# Mutating a nanobody against a Desulfatiglans phosphoesterase

Target, a phosphoesterase from Desulfatiglans (possibly one domain of it): MKIGVIADTHLKRPDAFLRRAVEEYFDGADLILHAGDICTLEVLEAFGRRPFKAVAGNRDDRAVKARLPQRLLIEAEGLRIGLIHGWGAPWGIVGRLQGAFEGADAVVFGHTHRVLNQMENGVLYFNPGSFKGGWIAGGVRSLGILEVGDGIRGRIIRLGGG

Starting binder, a 124-residue nanobody: QVQLQESGGGLVQPGGSLRLSCAASGRTSSNDPMGWFRQAPGKGREFVASIQRVLSRTDYTDSVKGRFTISRDNAKNTMYLQMNNLKPEDTATYYCARSDLLGYLGSEKEYEHWGQGTQVTVSS

Backbone model:
Amino acid sequence: MKIGVIADTHLKRPDAFLRRAVEEYFDGADLILHAGDICTLEVLEAFGRRPFKAVAGNRDDRAVKARLPQRLLIEAEGLRIGLIHGWGAPWGIVGRLQGAFEGADAVVFGHTHRVLNQMENGVLYFNPGSFKGGWIAGGVRSLGILEVGDGIRGRIIRLGGG
Amino acid sequence: QVQLQESGGGLVQPGGSLRLSCAASGRTSSNDPMGWFRQAPGKGREFVASIQRVLSRTDYTDSVKGRFTISRDNAKNTMYLQMNNLKPEDTATYYCARSDLLGYLGSEKEYEHWGQGTQVTVSS
Repeated sequence: MKIGVIADTHLKRPDAFLRRAVEEYFDGADLILHAGDICTLEVLEAFGRRPFKAVAGNRDDRAVKARLPQRLLIEAEGLRIGLIHGWGAPWGIVGRLQGAFEGADAVVFGHTHRVLNQMENGVLYFNPGSFKGGWIAGGVRSLGILEVGDGIRGRIIRLGGG
Repeated sequence: QVQLQESGGGLVQPGGSLRLSCAASGRTSSNDPMGWFRQAPGKGREFVASIQRVLSRTDYTDSVKGRFTISRDNAKNTMYLQMNNLKPEDTATYYCARSDLLGYLGSEKEYEHWGQGTQVTVSS
């Protein structure tokens, strides 16, 4: 099972770059996860016909916060994936997330604008980084892929300069 | 748990109309997408229509566009399918379904909860 992972798009509406990235890198994905800071529901239309789940982040607009949950637990291939935007400083965030999802095999999050692909105590902590990039992310744009089968494996895809 | 119950099926002449209802009970959310599928004898289950509040989106299979209208009354926890200008090829068992996924949901594998079905027969 292939899952596309994206976070921190920070758009008012879908742009051509997002649409091309989804088409190029999430083609053949069974599911897309958006880990928040979207920032409008219109942006999610860039996923087209692809099934997805999304959570609200701290910078999302009022409509996103009213219509999307703050956290989700997803079952895929008998494994459990927590989805949450995250909070607080970049360091220590794995510790803060450890109590967020009982029985999770992976926790997918955003917020820090920093990639993470790390096993900790049998749980994969995965942040696809910031799709927007910008000065907080050092100009680096990224998204991720999870492969779910016997376990969960993550890959970070760094998007090239224009 | 979510339980879904269809009603409103029946026998109708070509060109006629029916309104199907799907009552949901149990743990439900107005933001969870719902849909209608149908299965004719000897055929697979096919997508008819879907509705979701998060994207304010409705979708229809091509053969029913302009004739069928999906709607939802969240206060009654009920989804509807208004079927107008019915044709013999619309004859099928109609199922309602509920999903916790978003986006275009045209495959039955994308729905977790199903009703028992209601028969629609269009015959001259």

The target site spans helix residues L41, L44, E45, A66 and R67, strand residues L31, F52, K53, A54 and L72, and loop residues G48 to P51, L68 and P69. Numbering is sequential along each chain, not by an antibody scheme.

All structures and binding outcomes here are computed, not measured. Each mutant is built on and compared with the working design, the best so far. Initially that is the starting binder, which has no reliable modelled pose.

## D100F

Binder D100, in CDR3, has no assignable contacts yet. Probably, D100F leaves the binder holding the target less tightly. The mutant also lacks a reliable pose, so contacts cannot explain the drop, and it is set aside.

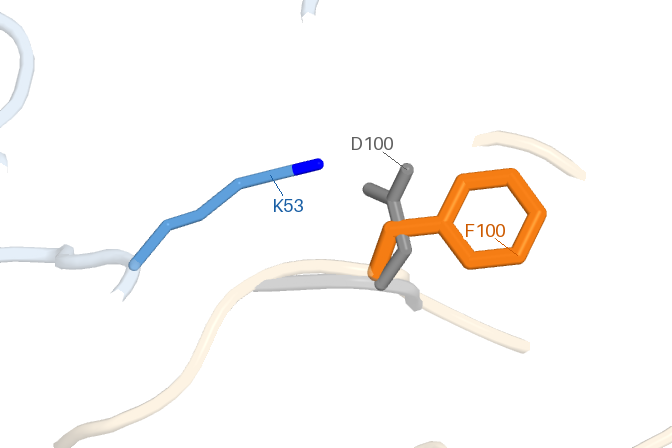
D100F near target K53, with the old side chain gray, the new one orange and target residues blue. Here and below, any dashes link polar atoms that lie close in one sampled model; the text goes by what most predictions agree on, which may be fewer bonds.

## L102W/S107K

Binder L102 and S107, both in CDR3, likewise have no defined partners. Predicted affinity after L102W/S107K stands far above that of the starting binder, and this becomes the working design.

A pose emerges in which W102 makes a backbone-to-backbone hydrogen bond with target F52 and rests against target F52, K53, A54, L68, P69 and L72. K107 makes no lasting contact. The broad indole plausibly anchors the loop on this mostly nonpolar patch, though this mutant alone cannot divide the credit.

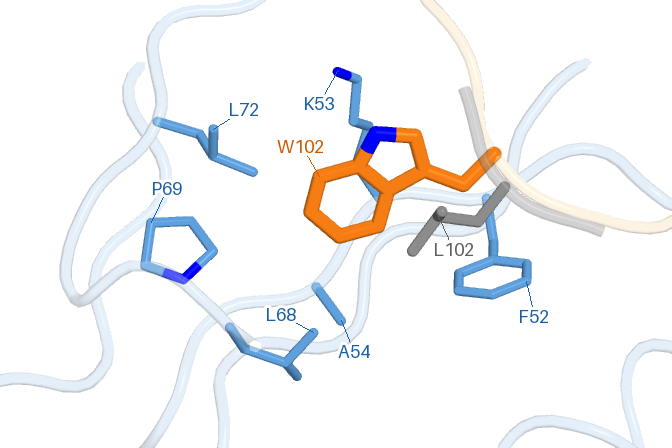
L102W among target F52, K53, A54, L68, P69 and L72.

## V54I

Binder V54, in CDR2, lies against target F52 and L68. With V54I, predicted affinity stays about where it was, and valine is kept. Isoleucine touches the same residues and adds a backbone hydrogen bond to target R67, while binder L55 loses target L44. There seems to be room for an extra methylene but no net reward.

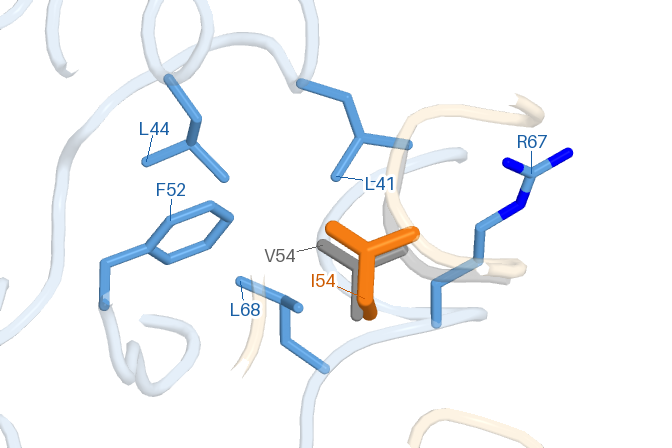
V54I near target L41, L44, F52, R67 and L68.

## V54Y/L55I

In CDR2, binder V54 contacts target F52 and L68, and binder L55 contacts target L44 and F52. The predicted change in binding for V54Y/L55I is a large decrease, so the pair is dropped. No dependable pose remains. Tyrosine may be too bulky, or isoleucine's branching may fit poorly at 55; the two effects cannot be separated.

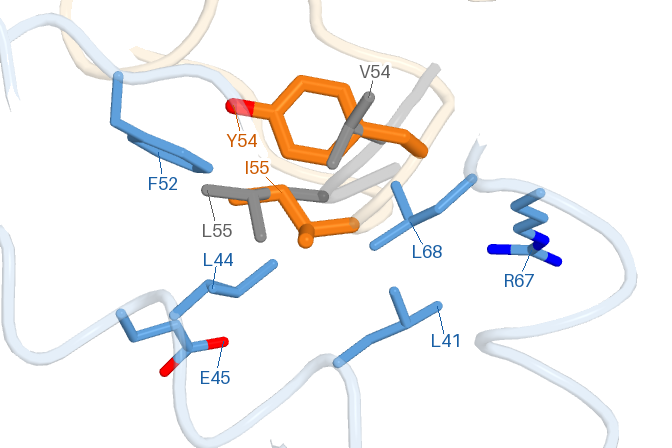
V54Y/L55I near target L41, L44, E45, F52, R67 and L68.

## R53L/W102V

Binder R53, in CDR2, lies against target R67 despite their like charges and bonds to it through the backbone. Binder W102 covers the patch around target F52. The computed verdict on R53L/W102V is a severely impaired binder, which is discarded. The model cannot place it with confidence. Valine is probably too small to cover the patch, though losing the arginine may also matter.

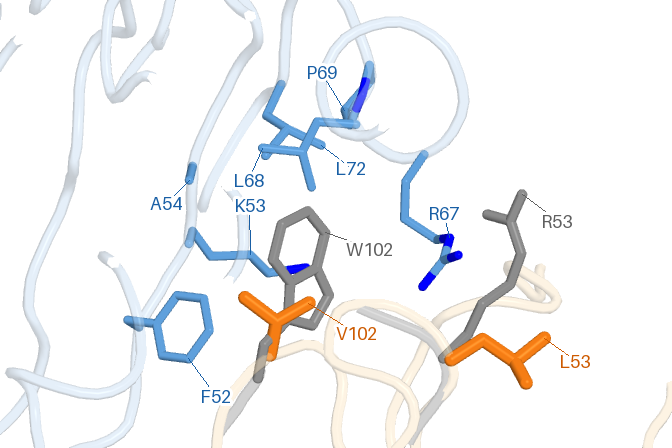
R53L/W102V laid onto the working design's pose, with target F52, K53, A54, R67, L68, P69 and L72.

## D59W

Binder D59, in CDR2, has no persistent contact with the target. D59W is predicted to be strongly affinity-enhancing and joins the working design.

W59 settles against target R49, and binder Y104 now touches and hydrogen-bonds to target E45. An aromatic face suits arginine's flat, charged end and aliphatic stem. The gain likely comes from this added surface together with a better-seated CDR3.

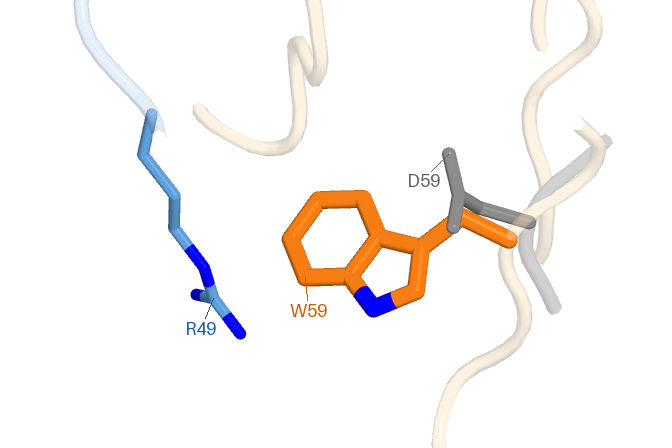
D59W beside target R49.

## R53G/L105F

Binder R53 lies along target R67, and binder L105, in CDR3, touches target P51. R53G/L105F probably leaves the binder attached far less tightly, and it is not kept.

G53 retains the backbone bond to target R67 but loses the packing, while F105 still meets target P51. Binder N31 gains a hydrogen bond to target R67, and binder L55 trades target F52 for L41. Binder V54 loses target L68, and binder S56 its bond to target R67. Glycine may loosen CDR2, but phenylalanine could share the blame.

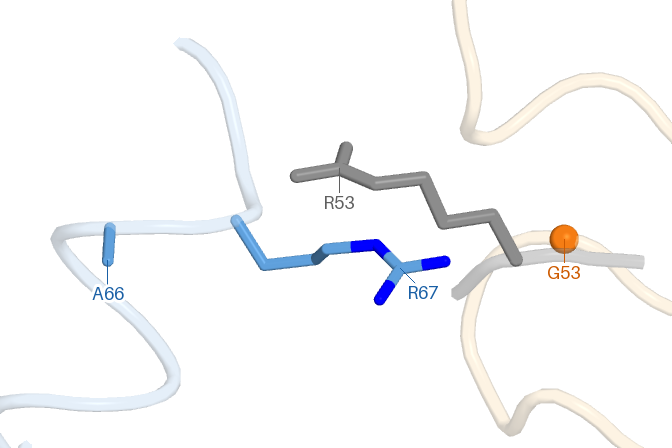
R53G beside target A66 and R67.

## W102L

Binder W102 reaches from target F52, K53 and A54 across to L68, P69 and L72. Predicted affinity after W102L stands far below that of the working design, so tryptophan stays.

Leucine keeps the backbone bond but touches only target F52. Binder V54 loses target F52, binder W59 loses target R49, and binder Y104 loses its bond to target E45. New contacts from binder N31 to target R67 and binder L101 to target K53 evidently do not compensate. This single mutation isolates the tryptophan's value and suggests that its breadth also steadies the surrounding interface.

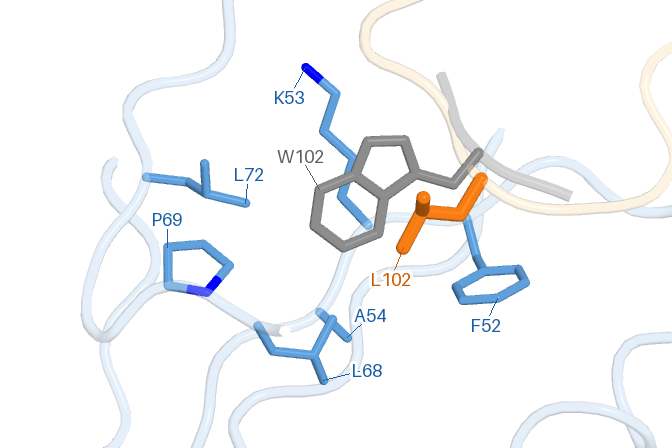
W102L among target F52, K53, A54, L68, P69 and L72.

## R53Y/R57K

Binder R53 rests on target R67, and binder R57, also in CDR2, forms a salt bridge with target E45. With R53Y/R57K, predicted affinity falls, and both arginines are retained.

K57 preserves the salt bridge, and Y53 keeps the backbone bond to target R67 without packing against it. Binder Y104 loses its hold on target E45. Preserving the charge pair is apparently not enough, though either mutation could be responsible.

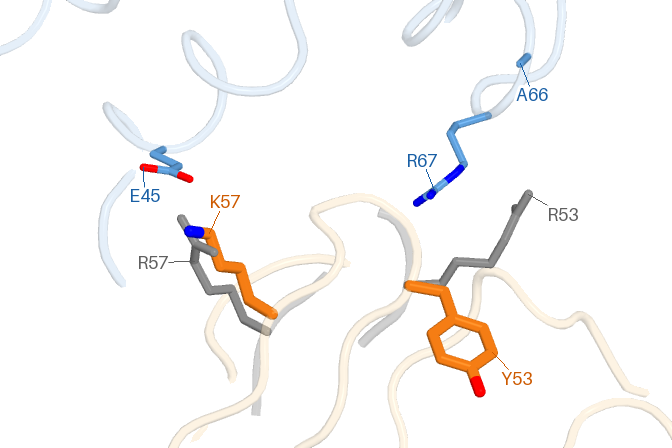
R53Y/R57K near target E45, A66 and R67.

## W59D/W102L

Binder W59 leans on target R49, and binder W102 spans the patch around target F52. The computed change in binding for W59D/W102L is a steep decrease, and the working design is unchanged.

D59 finds no stable partner, and L102 keeps only its backbone bond and packing with target F52. Binder R53 stops packing on target R67, binder V54 leaves target F52, and the salt bridge from binder R57 to target E45 breaks. This mutant is the starting binder plus S107K, so that lysine cannot stand in for the tryptophans.

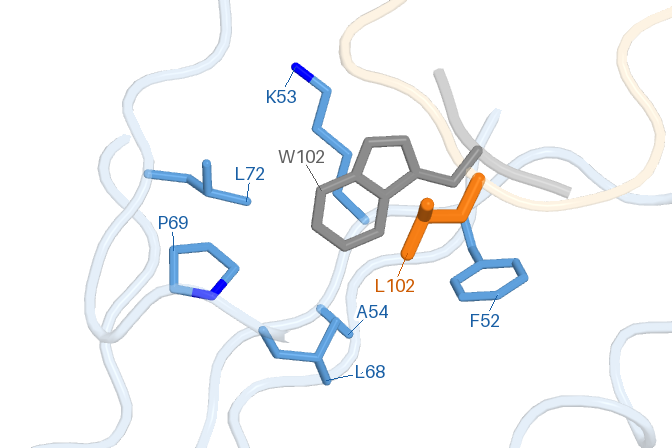
W102L with target F52, K53, A54, L68, P69 and L72.

## S56E/R57M

In CDR2, binder S56 hydrogen-bonds to target R67, while binder R57 pairs with target E45. The predicted verdict on S56E/R57M is a much weaker binder, and it is left behind.

E56 packs against target R67 and forms a salt bridge with it. However, M57 has no lasting contact, and binder Y104 lets go of target E45. The new charge pair seemingly cannot repay the losses at target E45, although glutamate may carry its own cost.

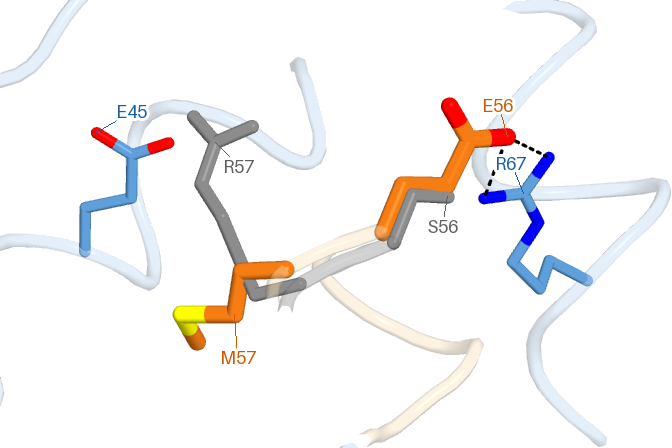
S56E/R57M near target E45 and R67.

## D100E/W102I

Binder D100 makes a backbone hydrogen bond to target K53, and binder W102 covers the neighbouring nonpolar patch. D100E/W102I is classed by prediction as strongly affinity-reducing and is dropped. It has no trustworthy pose. Isoleucine's small size is a likely cause, as with leucine, but the glutamate's effect is unresolved.

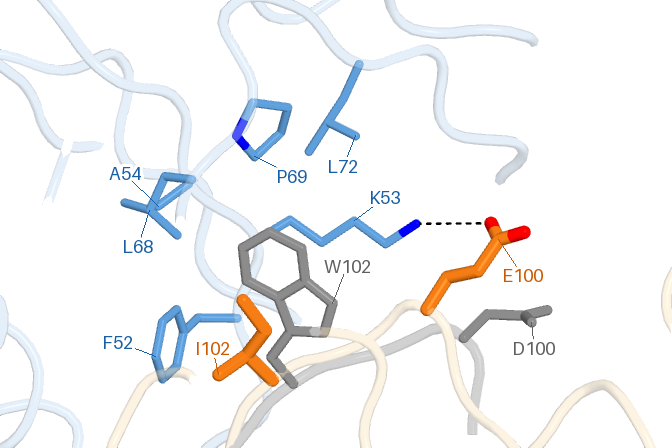
D100E/W102I near target F52, K53, A54, L68, P69 and L72.

## N31R/V54W

Binder N31, in CDR1, hydrogen-bonds to the backbone of target R67. Binder V54 contacts target F52 and L68 and now also has a backbone bond to target R67. Probably, N31R/V54W leaves the binder gripping much less tightly, so it is not adopted.

The pose becomes uncertain. Tryptophan may crowd position 54, as tyrosine may have done, and the new arginine could be repelled by target R67.

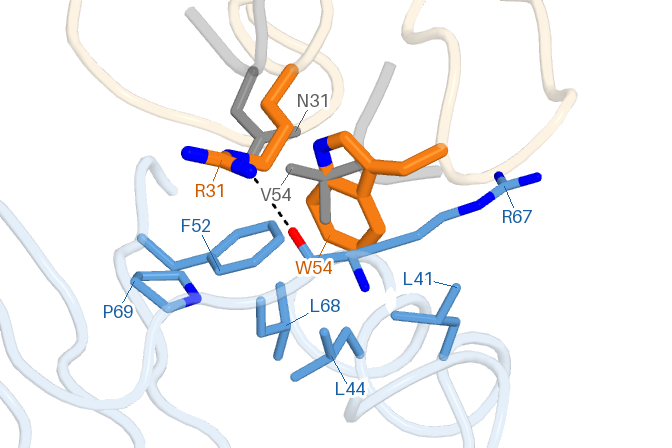
N31R/V54W near target L41, L44, F52, R67, L68 and P69.

## R53W

Binder R53 offers target R67 both packing and a backbone bond, at the price of a nearby like charge. Predicted affinity after R53W stands far below that of the working design, and arginine remains.

W53 still lies against target R67, but the backbone bond disappears. Binder V54 loses target F52 and L68, and binder Y104 its bond to target E45. Arginine's long, flexible shape may seat CDR2 well enough to outweigh any repulsion.

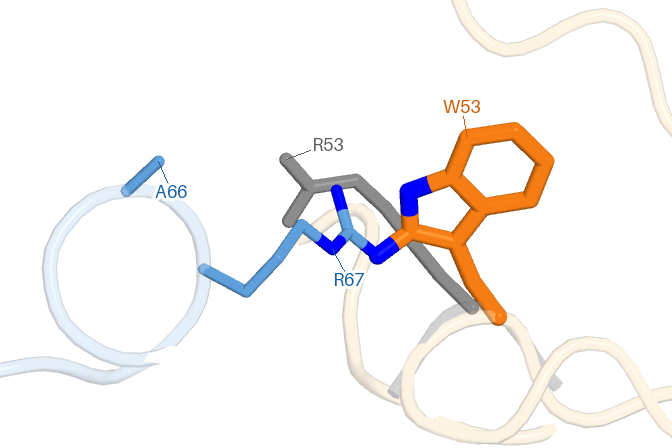
R53W beside target A66 and R67.

## L101I

Binder L101, in CDR3, nestles against target L31 and P51. With L101I, predicted affinity falls sharply, and leucine is kept. No reliable pose survives to show why. Since the two residues are isomers, shape is the likely issue: branching nearer the backbone may disturb the loop beside binder W102.

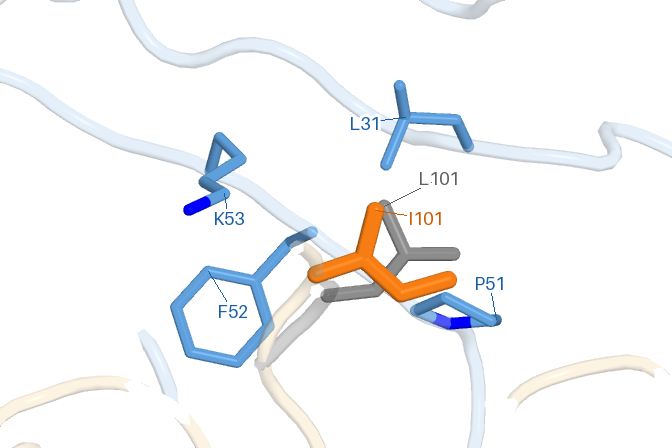
L101I near target L31, P51, F52 and K53.

## D100F/E112A

Binder D100 bonds to target K53 through the backbone, while binder E112, also in CDR3, has no regular target contact. The predicted change in binding for D100F/E112A is an increase, and this becomes the working design.

F100 keeps the backbone bond and A112 makes no steady contact, so the contacts do not explain the gain. Neither mutation can be credited alone. D100F lowered predicted affinity in the starting binder, so either its effect depends on context or E112A outweighs it.

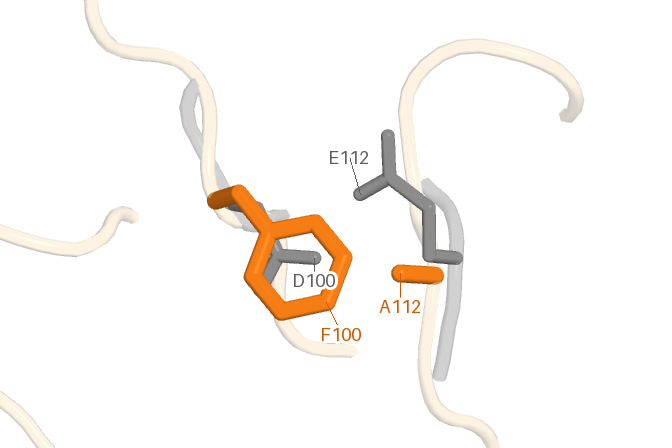
D100F/E112A, with no target residue close enough to be drawn.

## R53Q/G103L

Binder R53 sits against target R67, and binder G103, in CDR3, only grazes target F52. R53Q/G103L is predicted to be heavily affinity-reducing and is discarded. The model finds no convincing pose. Leucine may lack room where glycine fits, and glutamine may not seat CDR2 as arginine does.

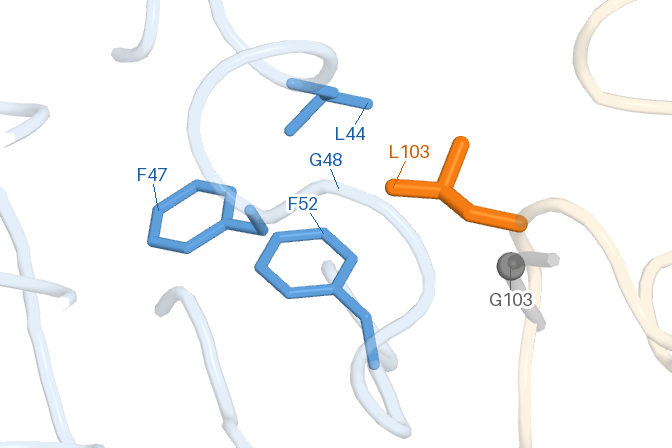
R53Q/G103L, with target L44, F47, G48 and F52.

## The resulting design

The best design overall carries D59W/D100F/L102W/S107K/E112A. Its modelled interface is confident, and its predicted binding is far stronger than the starting binder's.

Final sequence: QVQLQESGGGLVQPGGSLRLSCAASGRTSSNDPMGWFRQAPGKGREFVASIQRVLSRTWYTDSVKGRFTISRDNAKNTMYLQMNNLKPEDTATYYCARSFLWGYLGKEKEYAHWGQGTQVTVSS

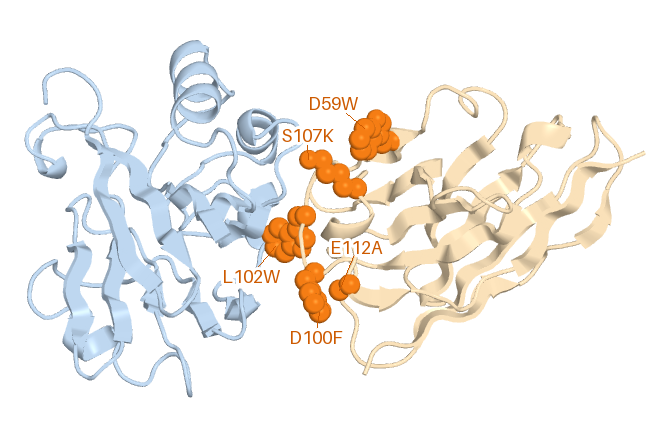
The final complex, with the target pale blue, the binder pale orange and side chains that differ from the start as orange spheres.

## What this target wants

The predictions favor a broad aromatic side chain at binder position 102, where tryptophan covers the patch from target F52 to L72 and its backbone pairs with F52. Beside it they favor leucine at 101, against target L31 and P51. A second tryptophan at 59 suits target R49, while binder Y104 and a positive charge at 57 engage target E45.

In CDR2, the predictions favor arginine at 53 against target R67, despite the matching charges, and valine or isoleucine at 54 against target F52 and L68. Binder N31 and S56 add hydrogen bonds to target R67, and binder D32 forms a salt bridge with target K53.

They disfavor smaller aliphatic residues at 102, isoleucine at 101 and every tested replacement of binder R53. Aromatics at 54, leucine at 103 and loss of the charge at 57 also look risky, though each appears only alongside another mutation.